# Nanobody edits against a Streptomyces NTF2 family protein

The target is a nuclear transport factor 2 (NTF2) family protein from Streptomyces, possibly a single domain of a longer chain. The binder is a 115-residue nanobody, numbered sequentially rather than by an antibody scheme.

Target sequence: MKPTHEDTVEIARVLALWGHIMDDRELGRLGEVLTEDAEWDGSVFGFEPVVGLESIASVLGADGHASAHHTTNIVVSEGPGDEARVRSKALGVVDGGTVVSVAYADDLRRTADGWRISKRVIQVK

Starting nanobody: QVQLVESGGGLVQAGGSLRLSCAASGFISDPKAVAWYRQAPGKEREWVAAIIIVLGLKKYADSVKGRFTISRDNAKNTVYLQMNSLKPEDTAVYYCYVMADRQYWGQGTQVTVSA

The predicted pose of the binder on its target:
Amino acid sequence: MKPTHEDTVEIARVLALWGHIMDDRELGRLGEVLTEDAEWDGSVFGFEPVVGLESIASVLGADGHASAHHTTNIVVSEGPGDEARVRSKALGVVDGGTVVSVAYADDLRRTADGWRISKRVIQVK
Amino acid sequence: QVQLVESGGGLVQAGGSLRLSCAASGFISDPKAVAWYRQAPGKEREWVAAIIIVLGLKKYADSVKGRFTISRDNAKNTVYLQMNSLKPEDTAVYYCYVMADRQYWGQGTQVTVSA
């Protein structure tokens, strides 16, 4: 589908909300940003793909270093069916002031409750 | 030029503990993840524990979960692996790994757990 300006604003909100959910460790809210059948692909870090809201929440619930997630460089484009394709960057600031980064290649689906990530592929620069 | 140097390996009896350290000899830009891998004789190198720094996540292999703890010193760019309740099957060469501008591997430290 070809996203409207309103779709682009809502998609950006969903991507930003992901960062807040992660930083605040509010994993019970992942259904606000993910579809129930979402795929999370961390294969760049050696993970097998993770499918489903509960399984993704379990992986993301693992303890780690403190981080502050900032979603940037959001580009929304036409995707197949009821989906849009989204490219973005994530900057993290961790303990000791270290800055780290990844890129995301996302598919977002328009649902009755708004836009949700249906697939997130983590990429390195 | 930058090298990873592991330390803290050795011989220990089953049920004992060891703490491995990994330090970088210089600056590493954008360290996205750090990890420990291990390789037993005649086996492929396997993942043990990781911190995905950019995501704020820790992950452990099922075989070590609850016994090993990965950590990172915020100021010194040093990674640790605390290994408790060691078993003979934990015997291996342990390697430090950093994913950043490229992949960095240490040369390894031997851990031997006797029955």

The site combines a largely hydrophobic stretch of the target, including W40, F45 and F47, with a strand carrying V100, S101 and V102 and a loop around D63. The starting nanobody meets it mainly through CDR1 and CDR2. All structures here are predictions, and each effect comes from a computed assessment of the interface, not from measurement.

## Trial 1: V54M + L57I

V54M + L57I, both in CDR2, gives a better predicted binder than the starting design. Binder V54 touches only target V100 and V102. The longer methionine also reaches target H69, A90, L91 and G92, and hydrogen bonds involving the backbone form with A66 and H69. At binder position 57, isoleucine keeps leucine's contact with target L60 and adds W40, F47 and V59. Both edits plausibly bury more hydrophobic surface, though their shares cannot be separated. Both are carried forward.

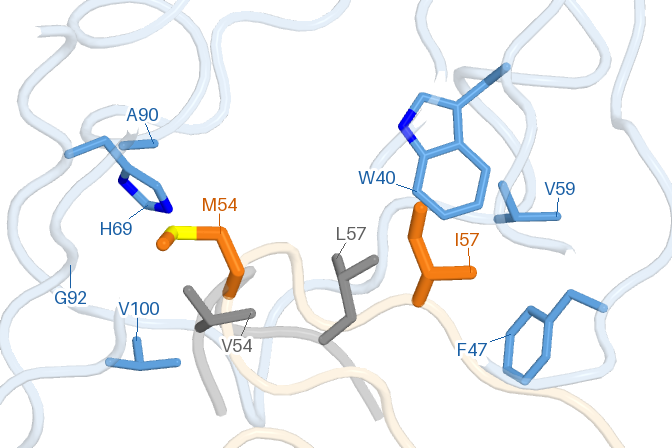
V54M + L57I near target W40, F47, H69 and V100, with old side chains in gray, new ones in orange and target residues in blue. Each close-up shows one of several predicted models, with close polar atoms joined by dashes; the text follows the consensus of the predictions, so the two can differ.

## Trial 2: S29G + K32L

With S29G + K32L in CDR1, the modelled interface deteriorates sharply, and the nanobody can no longer be placed reliably. Binder S29 has no consistent target contact, whereas K32 lies against target F45 and V124 and hydrogen bonds to the backbone of S101. A leucine side chain cannot make that bond, and glycine may loosen the loop, so either edit could be responsible.

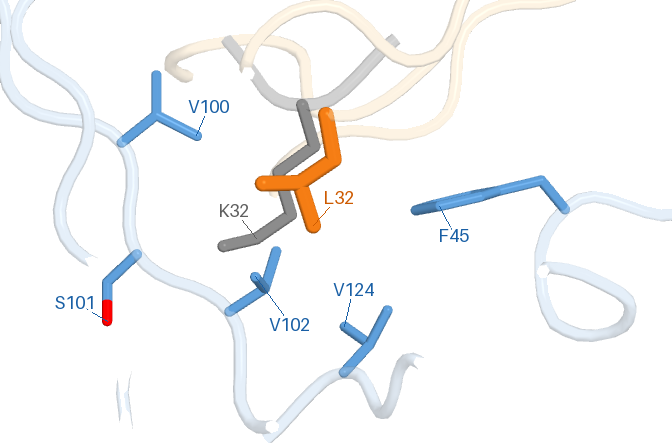
K32L with target F45, S101, V102 and V124.

## Trial 3: G56S + K59Q

The CDR2 pair G56S + K59Q is predicted to stabilize the complex. Binder G56 only grazes the target loop, while serine hydrogen bonds to the backbone of target D63 and rests against H65. Glutamine at binder position 59 keeps lysine's contact with target F47 but moves its hydrogen bond from the backbone of G46 to that of E48. Binder W47 also gains contact with target G46 and F47. These gains appear to outweigh a lost salt bridge between binder K58 and target D63, and both edits are kept.

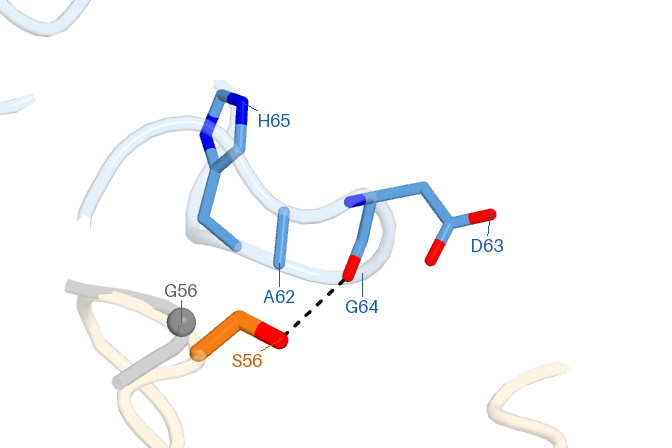
G56S beside target A62, D63, G64 and H65.

## Trial 4: S56D

S56D leaves the modelled interface about as good as that of the best design so far. Aspartate gives up serine's hydrogen bond to the backbone of target D63 and makes one to G64, while staying against H65. One polar contact seems to stand in for the other. Serine is retained.

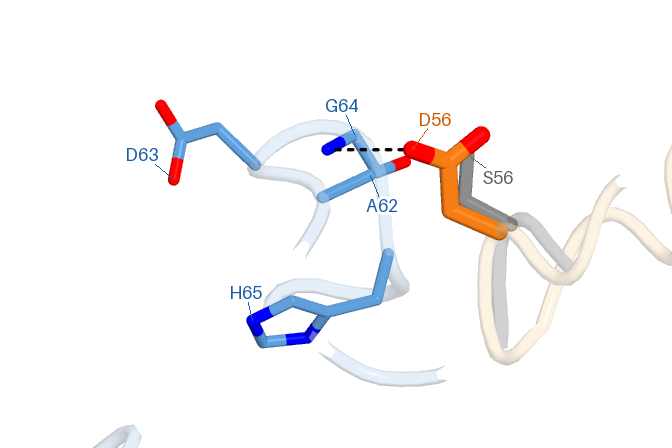
S56D next to target D63, G64 and H65.

## Trial 5: K32I

K32I makes a much poorer predicted binder, with no dependable placement on the target. This time the lysine is replaced alone, so its exchange is enough to cause the drop. Isoleucine is hydrophobic enough for target F45 and V124, but it is shorter, branches near the backbone and has no amine to offer S101. Hydrophobicity alone evidently does not serve this position.

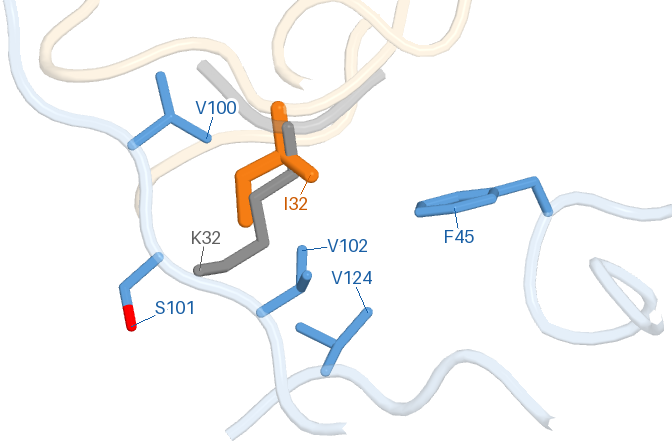
K32I with target F45, S101 and V124.

## Trial 6: Q59H

Q59H is predicted to destabilize the complex strongly. Histidine still touches target F47 but loses glutamine's packing and hydrogen bond with E48. Binder W47 and A50 also lose contact with target F47. The rigid ring probably cannot reach the backbone as the flexible amide does, and new hydrogen bonds from CDR1 to target S101 do not compensate.

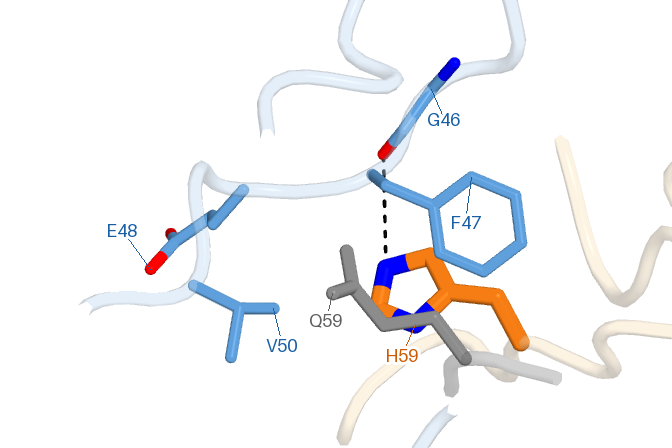
Q59H near target G46, F47, E48 and V50.

## Trial 7: I52F

The modelled interface improves with I52F in CDR2. Binder I52 already sits among target W40, F45, F47 and I122, and phenylalanine keeps these neighbours while extending to V102. A larger, flat ring likely fills this aromatic hollow more completely. Binder D30 and K32 also gain hydrogen bonds to target S101. F52 joins the best design so far.

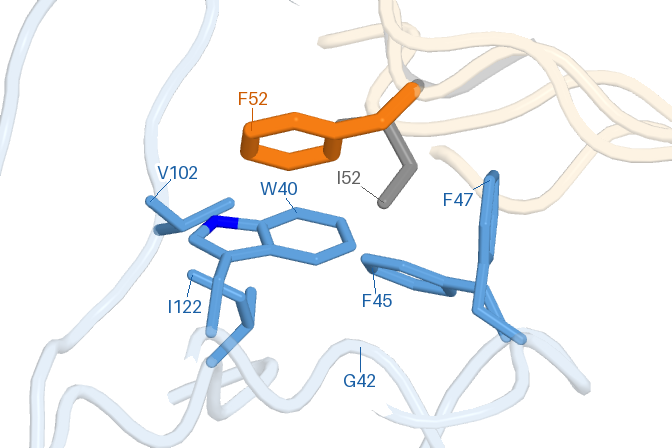
I52F among target W40, F45, F47, V102 and I122.

## Trial 8: P31A

Predicted binding is essentially unchanged by P31A in CDR1. The proline rests on target T98 and V100, whereas alanine only brushes V100. This packing apparently contributes little, but removing it gains nothing, and proline stays.

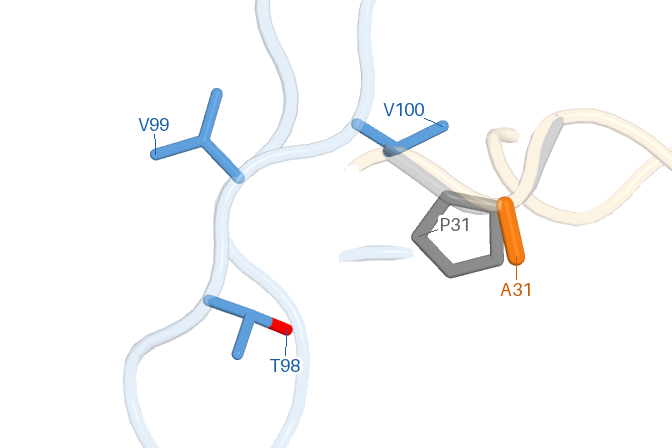
P31A beside target T98, V99 and V100.

## Trial 9: I57V + Q59K

I57V + Q59K yields a poorer predicted binder. Valine touches the same target residues as isoleucine (W40, F47, V59 and L60), although with less bulk. Lysine, the original residue at binder position 59, touches target F47 and V59 but lacks glutamine's hydrogen bond to E48. That loss fits the histidine result, though looser packing by valine may also contribute.

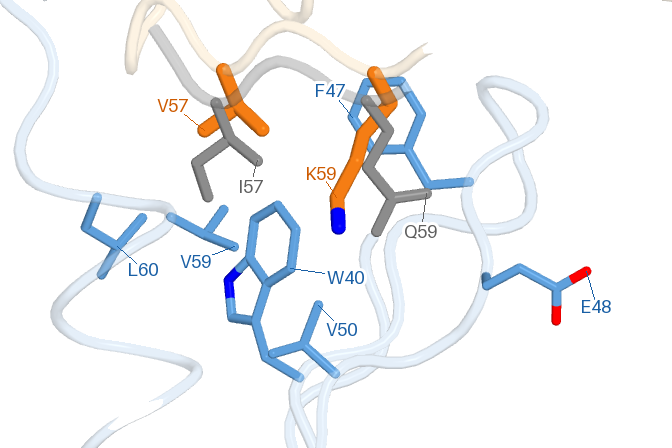
I57V + Q59K with target W40, F47, E48, V59 and L60.

## Trial 10: M99F

M99F, in CDR3, is predicted to be about neutral for the complex. Methionine and phenylalanine both lie against target F45 and V124, so the ring finds no new partner. Either hydrophobic side chain seems adequate, and methionine remains.

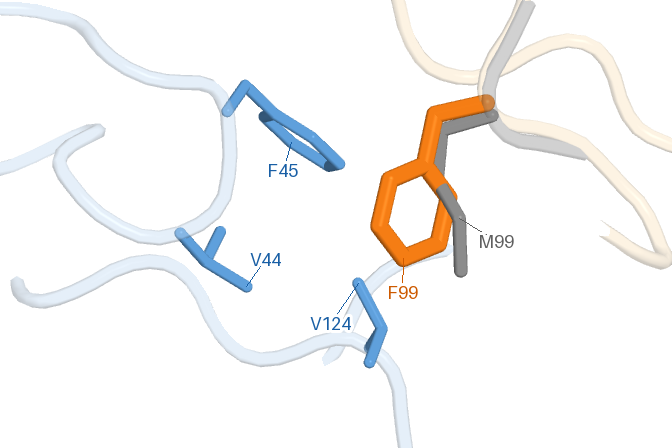
M99F near target V44, F45 and V124.

## Trial 11: Q59W

Under Q59W the modelled interface deteriorates markedly. Tryptophan covers target F47 and V50 but gives up both the packing and the hydrogen bond with E48. Across the interface, binder D30 and K32 lose hydrogen bonds to target S101. Histidine, lysine and tryptophan all miss the E48 backbone, which suggests that this bond matters more here than added bulk.

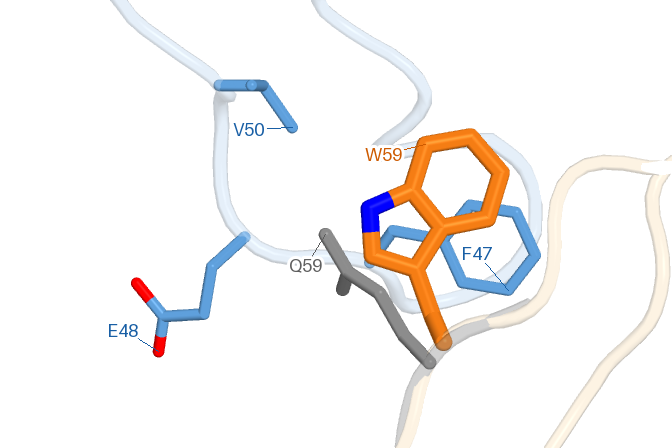
Q59W with target F47, E48 and V50.

## Trial 12: K32G

K32G is predicted to destabilize the complex. Glycine loses lysine's hydrogen bonds to target S101 and its packing on V102 and V124, leaving only a faint contact with F45. Lysine thus appears useful for both its hydrocarbon stem and its polar tip. Glycine still allows a bound pose, unlike isoleucine, so a branched side chain may also fit badly here.

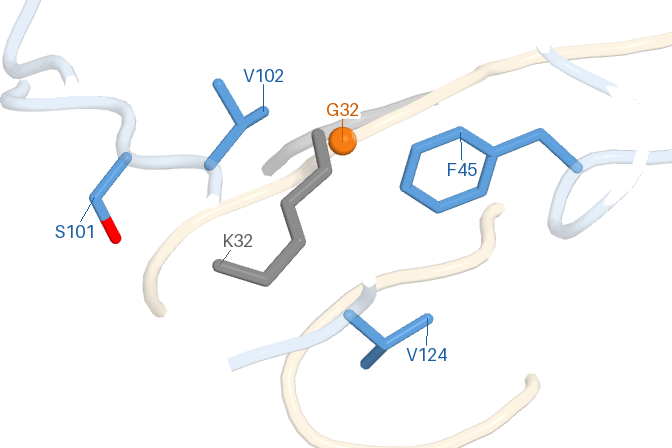
K32G near target F45, S101, V102 and V124.

## Trial 13: D30W + K32R

The CDR1 variant D30W + K32R is a poorer predicted binder. Binder D30 hydrogen bonds to target S101, while tryptophan merely skims V99 and V100. Arginine keeps lysine's contacts with target F45, V102 and the S101 backbone, but loses V124 and the other hydrogen bond to S101. Both edits thin the polar network on this strand, and neither can be blamed alone.

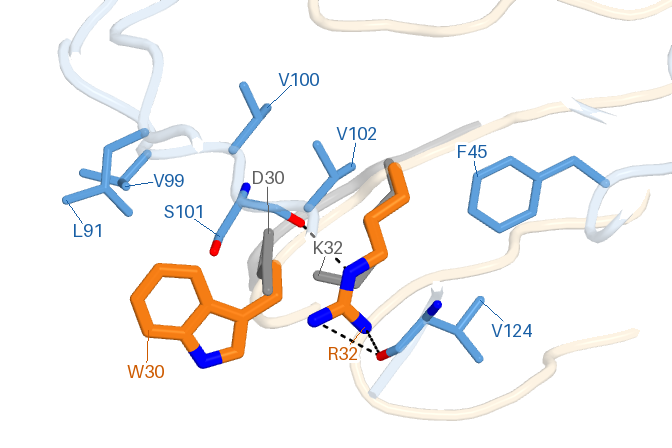
D30W + K32R with target F45, V100, S101 and V102.

## Trial 14: A50Y

The modelled interface deteriorates when CDR2 carries A50Y. Alanine sits against target F47. Tyrosine adds contact with target G46, but binder W47 loses its own contact there. The ring may be crowding a neighbour rather than filling empty space, although W47 loses this contact in several other variants too.

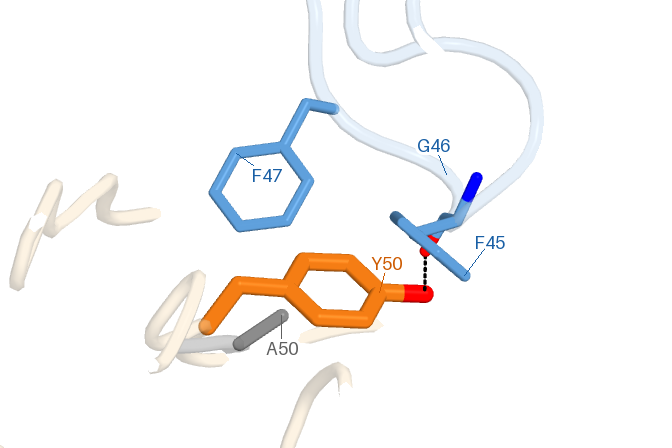
A50Y beside target F45, G46 and F47.

## Trial 15: M54F

M54F lowers predicted binding. Phenylalanine preserves methionine's hydrogen bonds with target A66 and H69 and touches more of the pocket, including G92 and V102, so the local contacts do not explain the result. Binder K32 does lose packing on target V102 and V124, which could mean the rigid ring shifts the nanobody where methionine adapts.

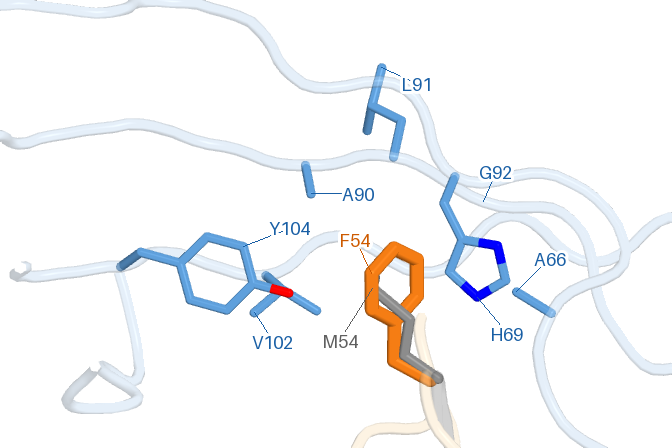
M54F among target A66, H69, A90, L91 and V102.

## Trial 16: P31K + M54R

P31K + M54R is predicted to destabilize the complex severely, leaving no trustworthy pose. Binder P31 lies on target T98 and V100, and M54 sits among H69, A90, L91 and V100. Since position 31 tolerates alanine, a charge in the mostly nonpolar pocket at 54 is the likelier cause, but the lysine is not tested alone.

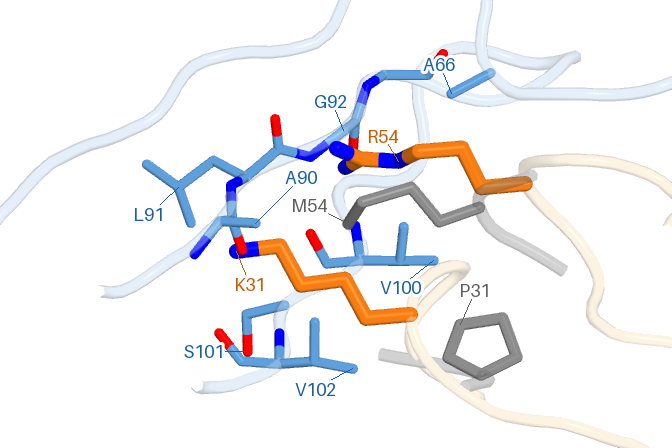
P31K + M54R laid onto the earlier design's pose, with target A66, A90, L91 and V100.

## Trial 17: S56V + I57S

S56V + I57S produces a poorer predicted binder. Valine stays against target G64 and H65 but cannot make serine's hydrogen bond to D63. Serine at binder position 57 keeps only target V59, losing W40, F47 and L60. The pair puts a nonpolar group by the loop backbone and a small polar one on the hydrophobic patch, and either mismatch could account for the decline.

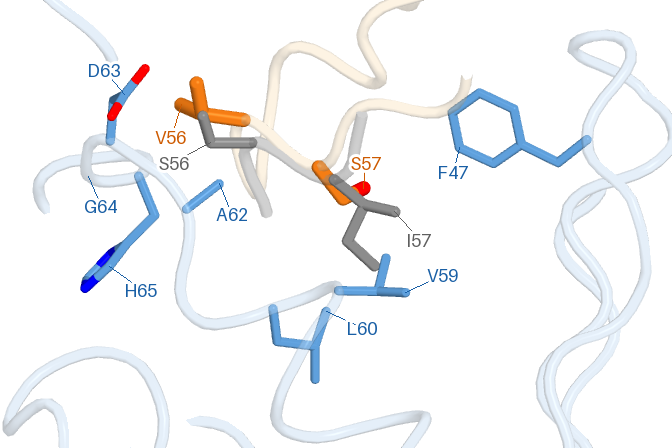
S56V + I57S with target F47, V59, L60, D63 and H65.

## Trial 18: I51Q

With I51Q in CDR2, the modelled interface deteriorates. Neither side chain does more than graze the target, near F47, so direct contacts offer little explanation. This position usually faces the nanobody core, and a polar residue may disturb the support for CDR2.

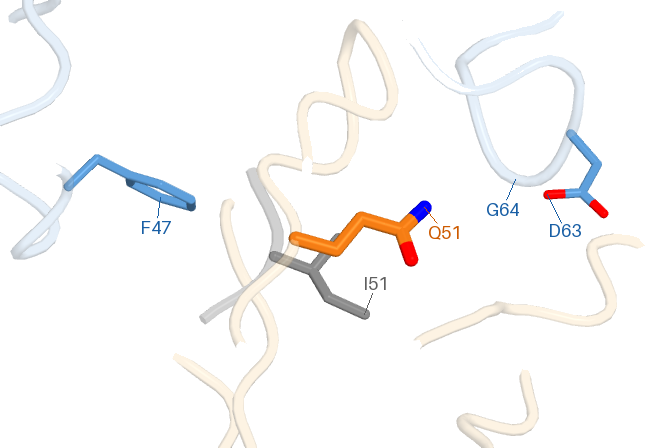
I51Q near target F47, D63 and G64.

## Trial 19: I57W

I57W gives a better predicted binder. Tryptophan keeps isoleucine's contacts with target W40, F47 and V59, gives up L60, and reaches G42, V50 and I122. The broad indole probably covers more of the hydrophobic patch, in keeping with the poorer variants that carry valine or serine here. The gain comes despite binder D30 losing a hydrogen bond to target S101 and K32 losing contact with F45. The edit is kept.

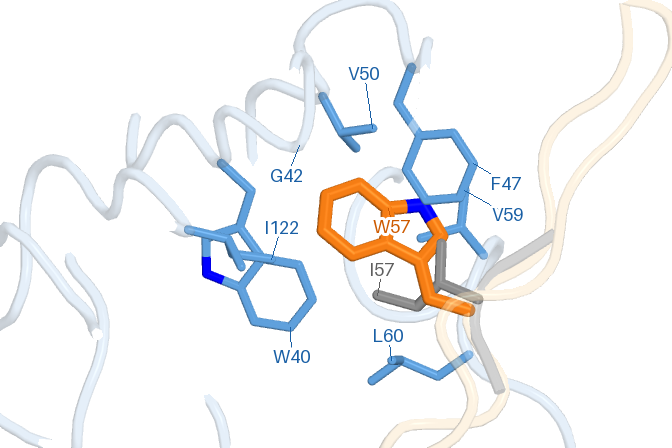
I57W among target W40, G42, F47, V50, V59 and I122.

## The resulting design

The best design overall carries I52F + V54M + G56S + L57W + K59Q, all in CDR2. It is a much better predicted binder than the starting nanobody, and its interface is modelled with confidence.

Final nanobody: QVQLVESGGGLVQAGGSLRLSCAASGFISDPKAVAWYRQAPGKEREWVAAIFIMLSWKQYADSVKGRFTISRDNAKNTVYLQMNSLKPEDTAVYYCYVMADRQYWGQGTQVTVSA

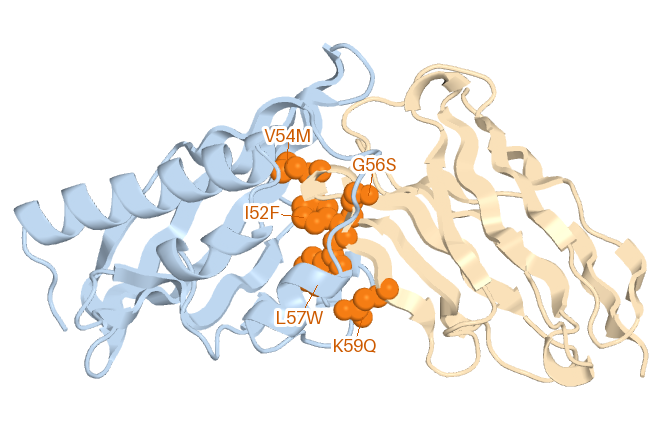
The whole final complex, with the target in pale blue, the binder in pale orange and side chains that differ from the start as orange spheres.

## What this target wants from a binder

The predictions favor a hydrophobic CDR2 core. Aromatic side chains at binder positions 52 and 57 suit the surface around target W40, F47 and I122, while a flexible methionine at 54 suits the pocket by H69, A90 and L91.

Around that core, they favor polar groups that reach the target backbone: lysine at binder position 32 for S101, glutamine at 59 for E48, and serine or aspartate at 56 for D63 or G64. Binder position 31 accepts proline or alanine, and 99 accepts methionine or phenylalanine.

The clearest edits to avoid are isoleucine or glycine at binder position 32 and histidine or tryptophan at 59. The predictions also disfavor tyrosine at 50, glutamine at 51 and phenylalanine at 54. Arginine at 54, tryptophan at 30 and small residues at 57 look unfavorable too, though each is seen only alongside another edit.